# Fitting an antibody Fv to a mixed-charge site on a DUF1934 protein

This site on a DUF1934 domain-containing protein from Actinomycetes poses an awkward chemical problem. One short loop carries a lysine, an arginine, two isoleucines and a glutamate in a row, with more acids and bases nearby. A binder must cover the greasy side chains while accommodating charges of both signs.

Target sequence: MSATTRASLALTASTSLAPNAALEVVKGATARVKGGGSDVLFSGIQTLGAAFYVEREADGRLELSLNSGKRIIEICTFPATVTEKDGTTQLKVGGLTHYKTSQPTALGFIPVGPKSINGLGMYKRFLDEVSVALKSADGNARVAIEESA

Starting Fv: VH: DVQLQESGPSLVKPSQTLSLTCSVTGDSITRDFWSWIRKFPGNRLEYMGFVNIEGATNYNPSLKSRISITRDTSKNQYYLDLNSVTTEDTATYYCANIKGYYWGQGTLVTVSA VL: DIVLTQSPATLSVTPGNSVSLSCRASQSVDTNLHWYQQKSHESPRLLIKYANRLMSGIPSRFSGSGSGTDFTLSINSVETEDFGMYFCQQVDEFSTTFGGGTKLEIK

Predicted complex (target, then binder):
């Protein structure tokens, strides 16, 4: 499975929340997902203390990022968008717009496995948290988290 | 849409504390990390430190004994205090968000007797 | 600390010609290197982040390349508005440092 396919992972939802309320659910999730020990294990990536941030908001769109603990290193980015259709709000969060891959090595330079997307595990947890929060705010929300390819 | 503006004295005497204010409009300072950078005569830039979303700070080690960065979320402002200044602290001081997307216009501070 | 060495210190160019500005790091910074422009009496402006990602609103004549220790900012067909100082910046969890700058001036 290609990195491009894995990077396409996105949440889509149909909800009765107003568009701005749906985006507030996404913003709220940024506070609830933080980097833990398992996210940094064996990767060489500094995800301990990593967190999600709203970098920009305009016109029914958020630009979100996963950043290192000091917010100096951007790990990956993804959008959240809302539209209205027939009285319901259509929310999309993701896929990744900018990301890096890393490859495990032996002796500091010999590749010993396939490339992986930096921060993908945390990004998945973020999408899961948005799903949980959305269903808590709207018990009838229809939510899917899928890759497009 | 986000704007930053530095304010404070343009002249400080040696051994005193240099104190500057950065006023932020267009976003809440609780939503980003906010930094101070200075440019010396001769165009050398130095990153001084930042305050994070929770109000915790991180400082350039070369300044750690003399620097304090604080904020007032009710005024949407954050501050630089640099203690025990010398003429070597003469520089243009900038506030900026940590990623460098938004900068103030800079304020020249001269340290002179 | 990681030392960034920018060269040349001054680069004189006739508008319409292309130039390349060098930034060399004392140890690998991967792609965690940014480029800023600063014109006289203005604040620094972020041109390129992460070695090669052009910021929104920056003309496409600017481009960046490199990884590890050697980085290049390229300006294709320099315009009069491009004259000024150019700084590279490295970032990591432990330090943030700037290069000494390159002055781009009219020949």
């Amino acid at each position: 499975m290609s990195a491009t396919t894995r990077a396409s992972l996105a949440l889509t939802a149909s909800t009765s929340l107003a568009p701005n309320a749906a985006l507030e659910v996404v913003k709220g999730a940024t506070a609830r997902v933080k980097g833990g020990g398992s996210d940094v294990l064996f990767s060489g990536i500094q995800t301990l203390g990593a967190a999600f941030y709203v970098e920009r908001e305009a016109d029914g769109r958020l630009e979100l990022s996963l950043n290192s603990g000091k917010r100096i290193i951007e790990i990956c980015t993804f959008p959240a968008t809302v539209t209205e259709k027939d009285g319901t709000t259509q929310l999309k969060v993701g896929g990744l717009t900018h990301y890096k891959t890393s490859q495990p090595t032996a002796l500091g330079f010999i590749p010993v496995g396939p490339k992986s997307i930096n921060g993908l595990g945390m990004y998945k947890r973020f999408l899961d948290e948005v799903s949980v929060a959305l269903k808590s705010a709207d018990g009838n929300a229809r939510v899917a988290i899928e890759e497009s390819a | 849409d986000v704007q930053l503006q530095e304010s404070g004295p343009s002249l400080v005497k040696p051994s005193q504390t240099l104190s500057l204010t950065c006023s932020v409009t267009g976003d809440s300072i609780t939503r980003d990390f906010w930094s101070w950078i200075r440019k010396f005569p001769g165009n050398r830039l130095e990153y001084m430190g930042f305050v994070n979303i929770e109000g915790a700070t991180n400082y350039n080690p070369s300044l750690k004994s003399r620097i304090s960065i604080t904020r007032d979320t009710s005024k949407n402002q954050y501050y630089l205090d640099l203690n025990s200044v010398t003429t070597e602290d003469t520089a243009t001081y900038y506030c900026a968000n940590i990623k460098g997307y938004y900068w103030g216009q800079g304020t020249l501070v001269t340290v002179s007797a | 600390d990681i030392v960034l060495t920018q060269s040349p210190a001054t680069l004189s160019v006739t508008p319409g010609n292309s130039v390349s500005l060098s930034c060399r790091a004392s140890q690998s910074v991967d792609t965690n290197l940014h480029w800023y422009q600063q014109k006289s009496h203005e604040s620094p402006r972020l041109l390129i982040k992460y070695a090669n990602r052009l910021m929104s609103g920056i003309p496409s004549r600017f481009s960046g390349s490199g990884s590890g220790t050697d980085f290049t900012l390229s300006i294709n067909s320099v315009e009069t508005e491009d004259f000024g100082m150019y700084f590279c910046q490295q970032v990591d969890e432990f330090s943030t440092t700037f290069g000494g700058g390159t002055k781009l001036e009219i020949k």

All structures and outcomes here come from computer prediction, not from an assay. Binder residues carry H: (heavy chain) or L: (light chain), unprefixed residues belong to the target, and numbering is sequential along each chain. Each candidate is built on the current lead, initially the starting Fv, and compared with it.

## H:p.Phe33Val + H:p.Asn58Asp

H:Phe33 in CDR-H1 lies against Lys70 and Arg71, while H:Asn58 in CDR-H2 only grazes Lys70. With both substitutions, predicted binding is stronger, and this candidate becomes the current lead.

H:Val33 packs against Ile72, and H:Asp58 forms salt bridges with Lys70 and Arg71, although H:Asp32 loses its own bridge to Arg71. A smaller hydrophobe and an added acid plausibly suit this loop, but the comparison cannot divide the credit.

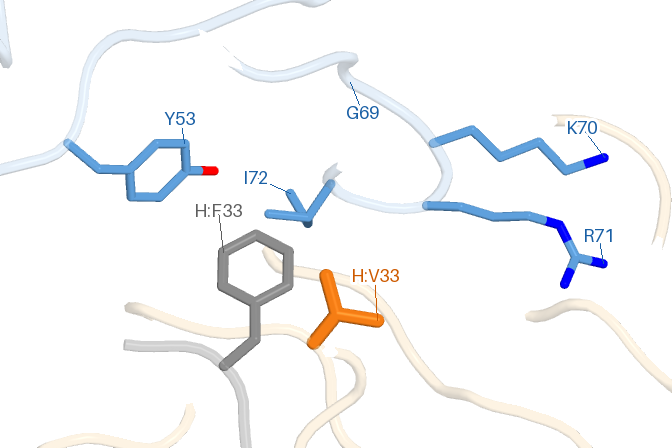
H:p.Phe33Val beside Lys70, Arg71 and Ile72, with the old side chain gray, the new one orange and target residues blue. The close-ups each come from a single predicted structure, whose polar contacts are dashed; some don't hold up in repeat predictions, and the text doesn't count them.

## L:p.Glu93Arg

L:Glu93 in CDR-L3 hydrogen-bonds to Ser68, makes a backbone hydrogen bond with Arg71 and rests on Ile73. The arginine candidate is predicted to bind far worse.

No reliable pose emerges, so there are no new contacts to read. Reversing the charge near Lys70 and Arg71 is a likely cause.

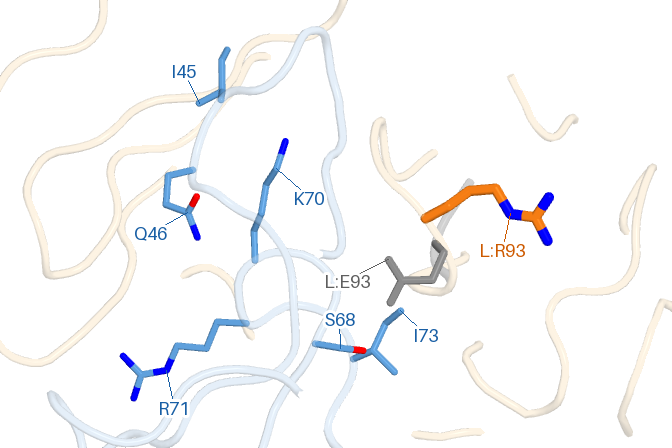
L:p.Glu93Arg with Ser68, Lys70, Arg71 and Ile73.

## H:p.Tyr101Leu

H:Tyr101 in CDR-H3 hydrogen-bonds to Glu55. Leucine leaves predicted binding essentially unchanged, and the lead keeps its tyrosine.

H:Leu101 has no consistent target contact, which suggests that the hydrogen bond contributes little in this lead.

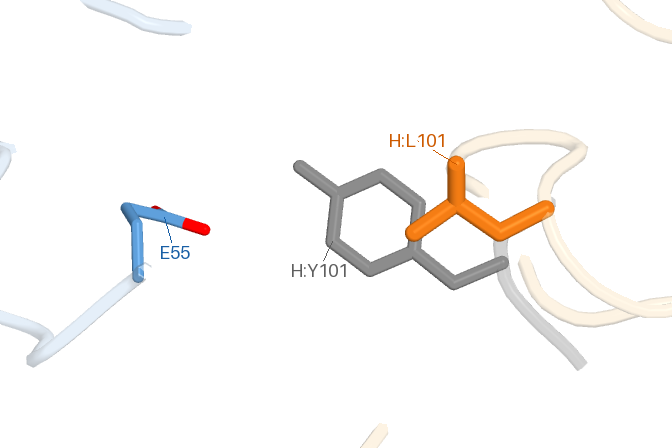
H:p.Tyr101Leu next to Glu55.

## H:p.Ala56Gly + L:p.Met55Ile

Neither H:Ala56 in CDR-H2 nor L:Met55 in CDR-L2 touches the target consistently. In silico, the candidate performs about as well as the lead and is not carried forward.

The new residues also make no lasting contact, which probably explains the indifference.

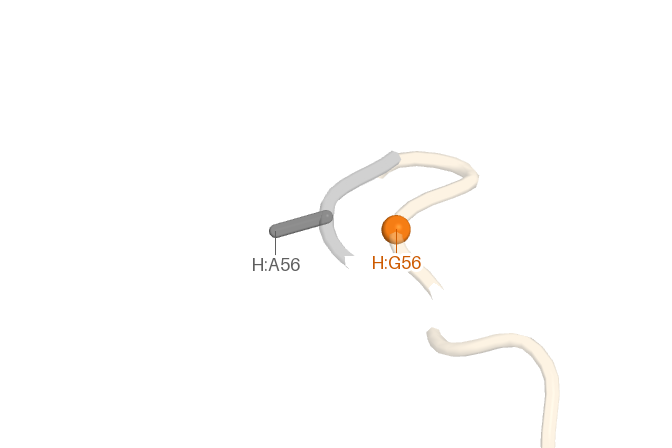
H:p.Ala56Gly, with no target residue close enough to draw.

## L:p.Asp92Tyr

L:Asp92 in CDR-L3 just brushes Arg71 and Ile73. Tyrosine brings a large predicted loss.

The complex no longer settles into a trustworthy pose. Such light contacts do not explain this, though added bulk or the loss of negative charge near Arg71 might.

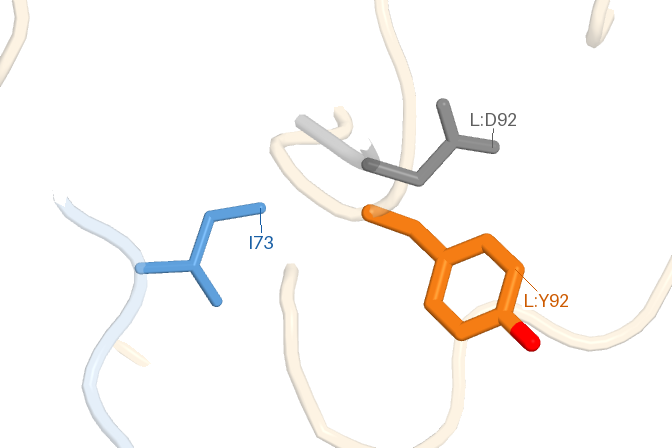
L:p.Asp92Tyr near Ile73, with the variant laid onto the earlier design's pose.

## L:p.Arg53Lys

L:Arg53 in CDR-L2 forms a salt bridge with Glu74 and both stacks against and hydrogen-bonds to His98. With lysine, predicted binding is much weaker.

L:Lys53 keeps the salt bridge and the packing but lacks the hydrogen bond. That difference alone need not account for so large an effect.

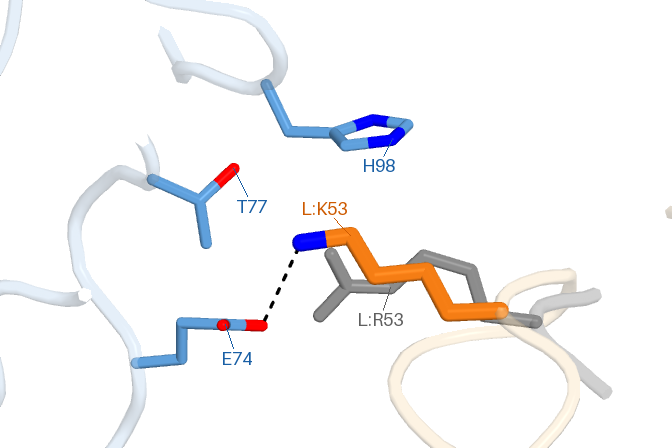
L:p.Arg53Lys with Glu74, Thr77 and His98.

## L:p.Arg53Asn

The same arginine, engaging Glu74 and His98, now becomes a shorter, neutral amide. This candidate outperforms the current lead in silico and replaces it.

L:Asn53 retains only the packing against His98, so neither the salt bridge nor the hydrogen bond is essential here. The pose shifts: H:Arg31 regains a backbone hydrogen bond with Arg71, H:Asp32 packs against that arginine, and H:Val33 eases off Ile72. The short side chain may permit a better overall seating that lysine does not, while L:Lys49 still supplies a charged partner for Glu74.

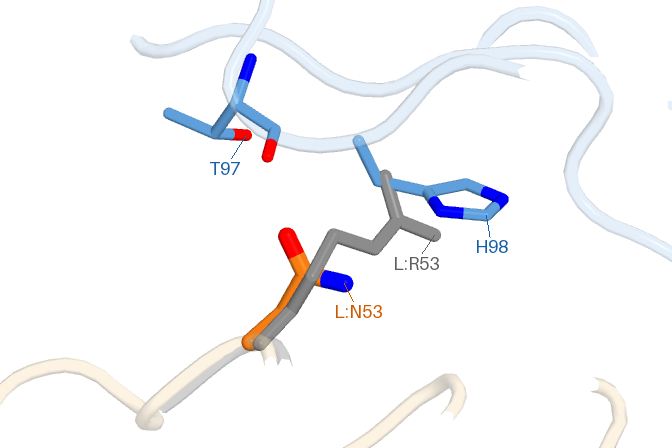
L:p.Arg53Asn beside Thr97 and His98, with the old binder laid onto the new pose.

## H:p.Arg31Gln + L:p.Glu93Ser

H:Arg31 in CDR-H1 has its backbone hydrogen bond with Arg71, and L:Glu93 hydrogen-bonds to Ser68. Together, the substitutions underperform by a wide margin in silico.

H:Gln31 preserves the backbone bond, whereas L:Ser93 falls out of steady contact, and L:Asn32 loses its hydrogen bond to Lys100. Removing the glutamate is the natural suspect, given the arginine result there, but it is not isolated.

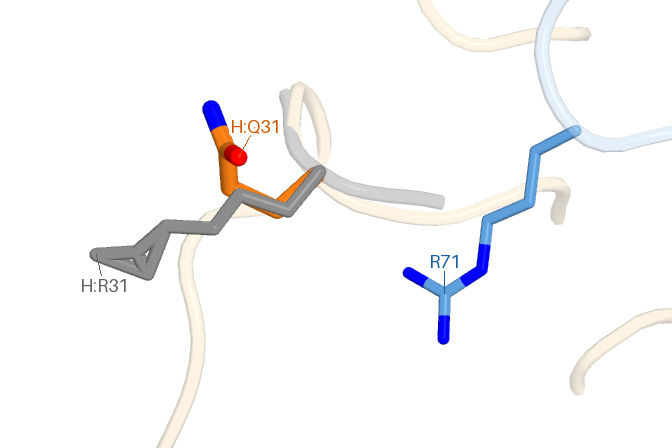
H:p.Arg31Gln next to Arg71.

## H:p.Asp32Leu

In the current lead, H:Asp32 in CDR-H1 packs against Arg71 and forms a salt bridge with it, but also sits near the like-charged Glu55. Leucine is predicted to bind worse.

H:Leu32 only skims Val54, Glu55 and Arg71. Pairing with the arginine appears to be worth more than relief from the nearby glutamate.

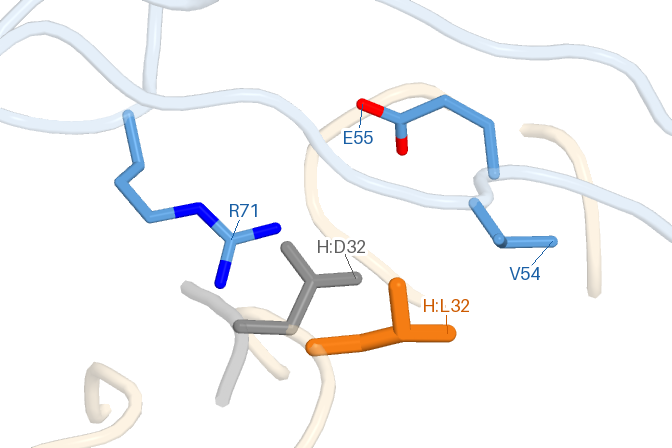
H:p.Asp32Leu among Val54, Glu55 and Arg71.

## H:p.Phe50Leu + L:p.Asp92Arg

H:Phe50 in CDR-H2 covers Ile72, and L:Asp92 lightly touches Ile72 and Ile73. The result is a large predicted loss.

H:Leu50 hardly reaches Ile72, and L:Arg92 finds no stable partner. Thinner hydrophobic cover and a larger, positive residue near a basic loop could each be responsible.

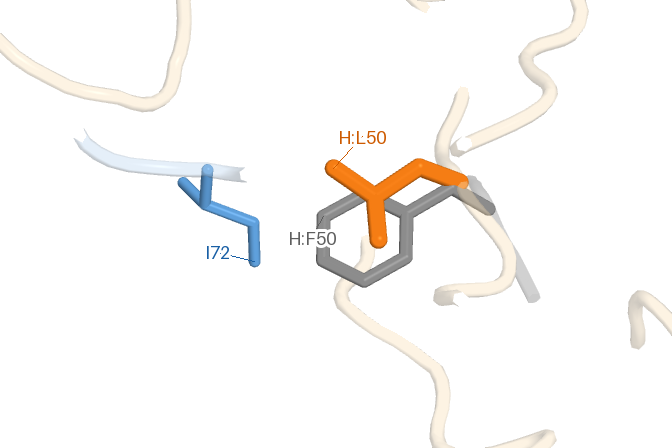
H:p.Phe50Leu beside Ile72.

## H:p.Tyr101Asp

H:Tyr101 now lies against Glu55 and Arg56 and hydrogen-bonds to Glu74. Predicted binding is far weaker with aspartate.

No dependable pose is found. Since leucine is tolerated in the earlier lead, a carboxylate near Glu55 and Glu74 is a plausible culprit, although the ring may also matter more in the shifted pose.

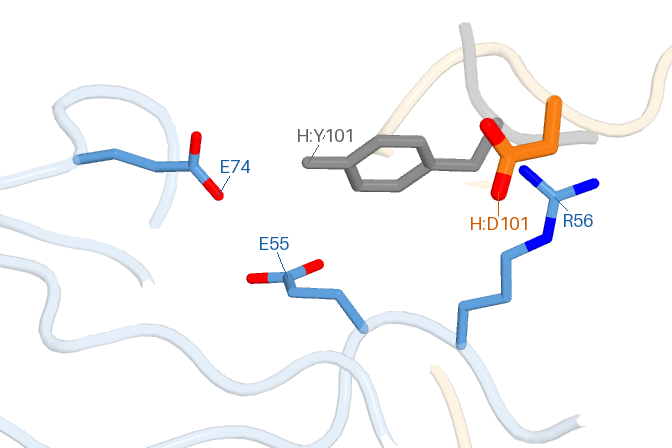
H:p.Tyr101Asp with Glu55, Arg56 and Glu74.

## H:p.Asp32Ser + L:p.Tyr50Leu

H:Asp32 pairs with Arg71, while L:Tyr50 in CDR-L2 packs against Glu74 and His98 and hydrogen-bonds to the Glu74 backbone. This candidate is predicted to bind much worse.

The pose moves, leaving H:Ser32 grazing Tyr53 and L:Leu50 resting only on Glu74. Losing polar anchors on both chains probably unseats the Fv, but their separate costs are unknown.

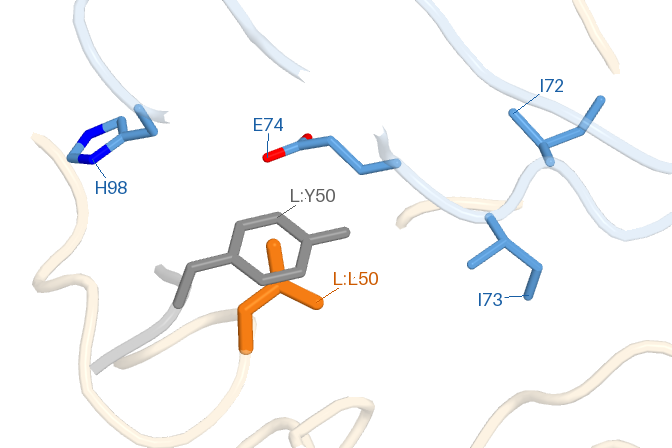
L:p.Tyr50Leu with Ile72, Ile73, Glu74 and His98.

## H:p.Val33Phe

H:Val33 makes only glancing contact with Lys70, Arg71 and Ile72, and this substitution restores the starting residue. The candidate strongly underperforms in silico.

It yields no credible pose, perhaps because the ring now crowds the loop. This isolates a predicted preference for valine in the current lead, without showing what H:Asp58 contributes.

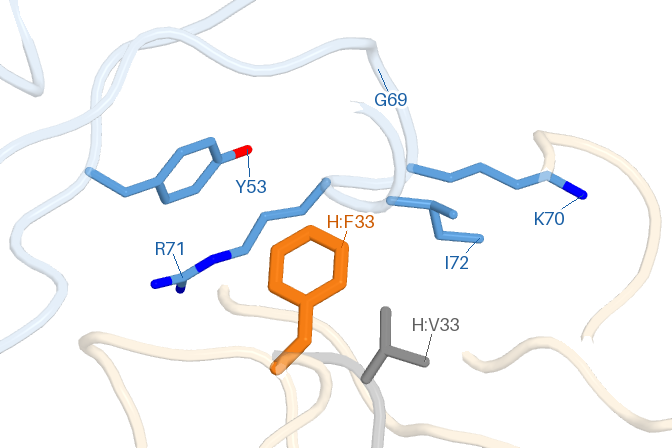
H:p.Val33Phe beside Lys70, Arg71 and Ile72.

## H:p.Asp32Phe + H:p.Tyr101Phe

H:Asp32 holds Arg71, and H:Tyr101 spans Glu55, Arg56 and Glu74. With phenylalanine at both positions, predicted binding is weaker.

H:Phe32 packs against Glu55, and H:Phe101 keeps only Arg56. The salt bridge and the hydroxyl's bond to Glu74 both disappear. Since replacing H:Asp32 alone with leucine also gives a predicted loss, the hydroxyl's value remains unclear.

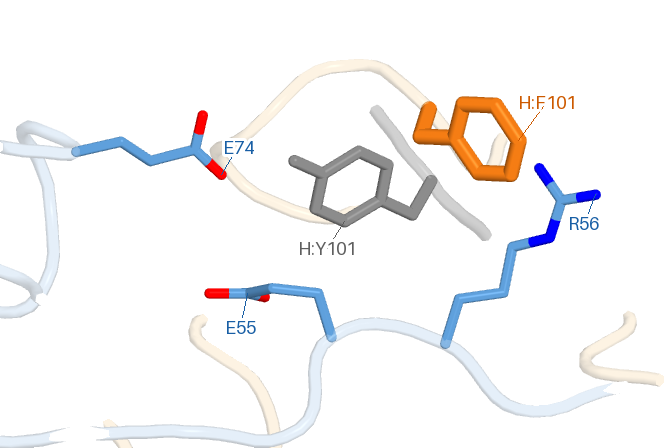
H:p.Tyr101Phe with Glu55, Arg56 and Glu74.

## H:p.Ile53Leu + H:p.Tyr102Arg

H:Ile53 in CDR-H2 leans on Arg71, and H:Tyr102 in CDR-H3 hydrogen-bonds to the Glu55 backbone. The pair produces a steep predicted loss.

H:Leu53 lies against Tyr53 instead, H:Arg102 scarcely meets Glu55, and H:Asp32 loses its salt bridge to Arg71. A disturbed grip on that arginine is a reasonable explanation, though either substitution could cause it.

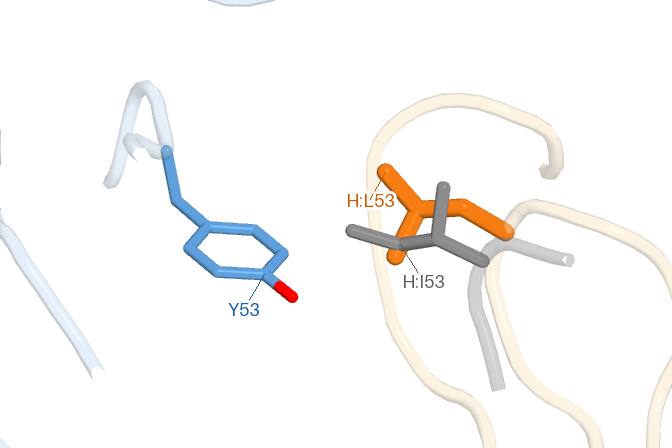
H:p.Ile53Leu near Tyr53, with the old binder laid onto the new pose.

## The resulting design

The best design carries H:p.Phe33Val + H:p.Asn58Asp + L:p.Arg53Asn. It is predicted to bind far better than the starting Fv, with moderate confidence in the modelled interface.

Final Fv: VH: DVQLQESGPSLVKPSQTLSLTCSVTGDSITRDVWSWIRKFPGNRLEYMGFVNIEGATDYNPSLKSRISITRDTSKNQYYLDLNSVTTEDTATYYCANIKGYYWGQGTLVTVSA VL: DIVLTQSPATLSVTPGNSVSLSCRASQSVDTNLHWYQQKSHESPRLLIKYANNLMSGIPSRFSGSGSGTDFTLSINSVETEDFGMYFCQQVDEFSTTFGGGTKLEIK

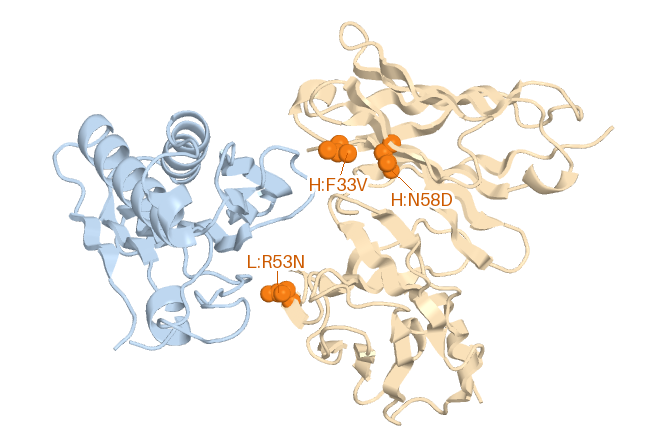
The final complex, with the target pale blue, the binder pale orange and side chains that differ from the start as orange spheres.

## What this target wants from a binder

The predictions favor matching charge locally. Around the Lys70–Arg71 loop, they favor acids at H:32, L:92 and L:93 and a compact valine at H:33. H:Asp58 belongs to the best design but is never tested alone. H:Ile53 against Arg71 and H:Phe50 over Ile72 supply hydrophobic contact, though both are changed only in pairs.

On the acidic side, H:Lys99 bridges Glu55 and Glu74, and L:Lys49 also pairs with Glu74. Neither is varied, so their importance rests on the modelled contacts. L:Tyr50, H:Tyr101 and H:Tyr102 add hydrogen bonds there, and L:Asn32 adds one to Lys100. Beside His98, the predictions prefer a short, neutral asparagine at L:53 to either long base.

They argue against phenylalanine at H:33, tyrosine at L:92, arginine at L:93, aspartate at H:101 and giving up the acid at H:32.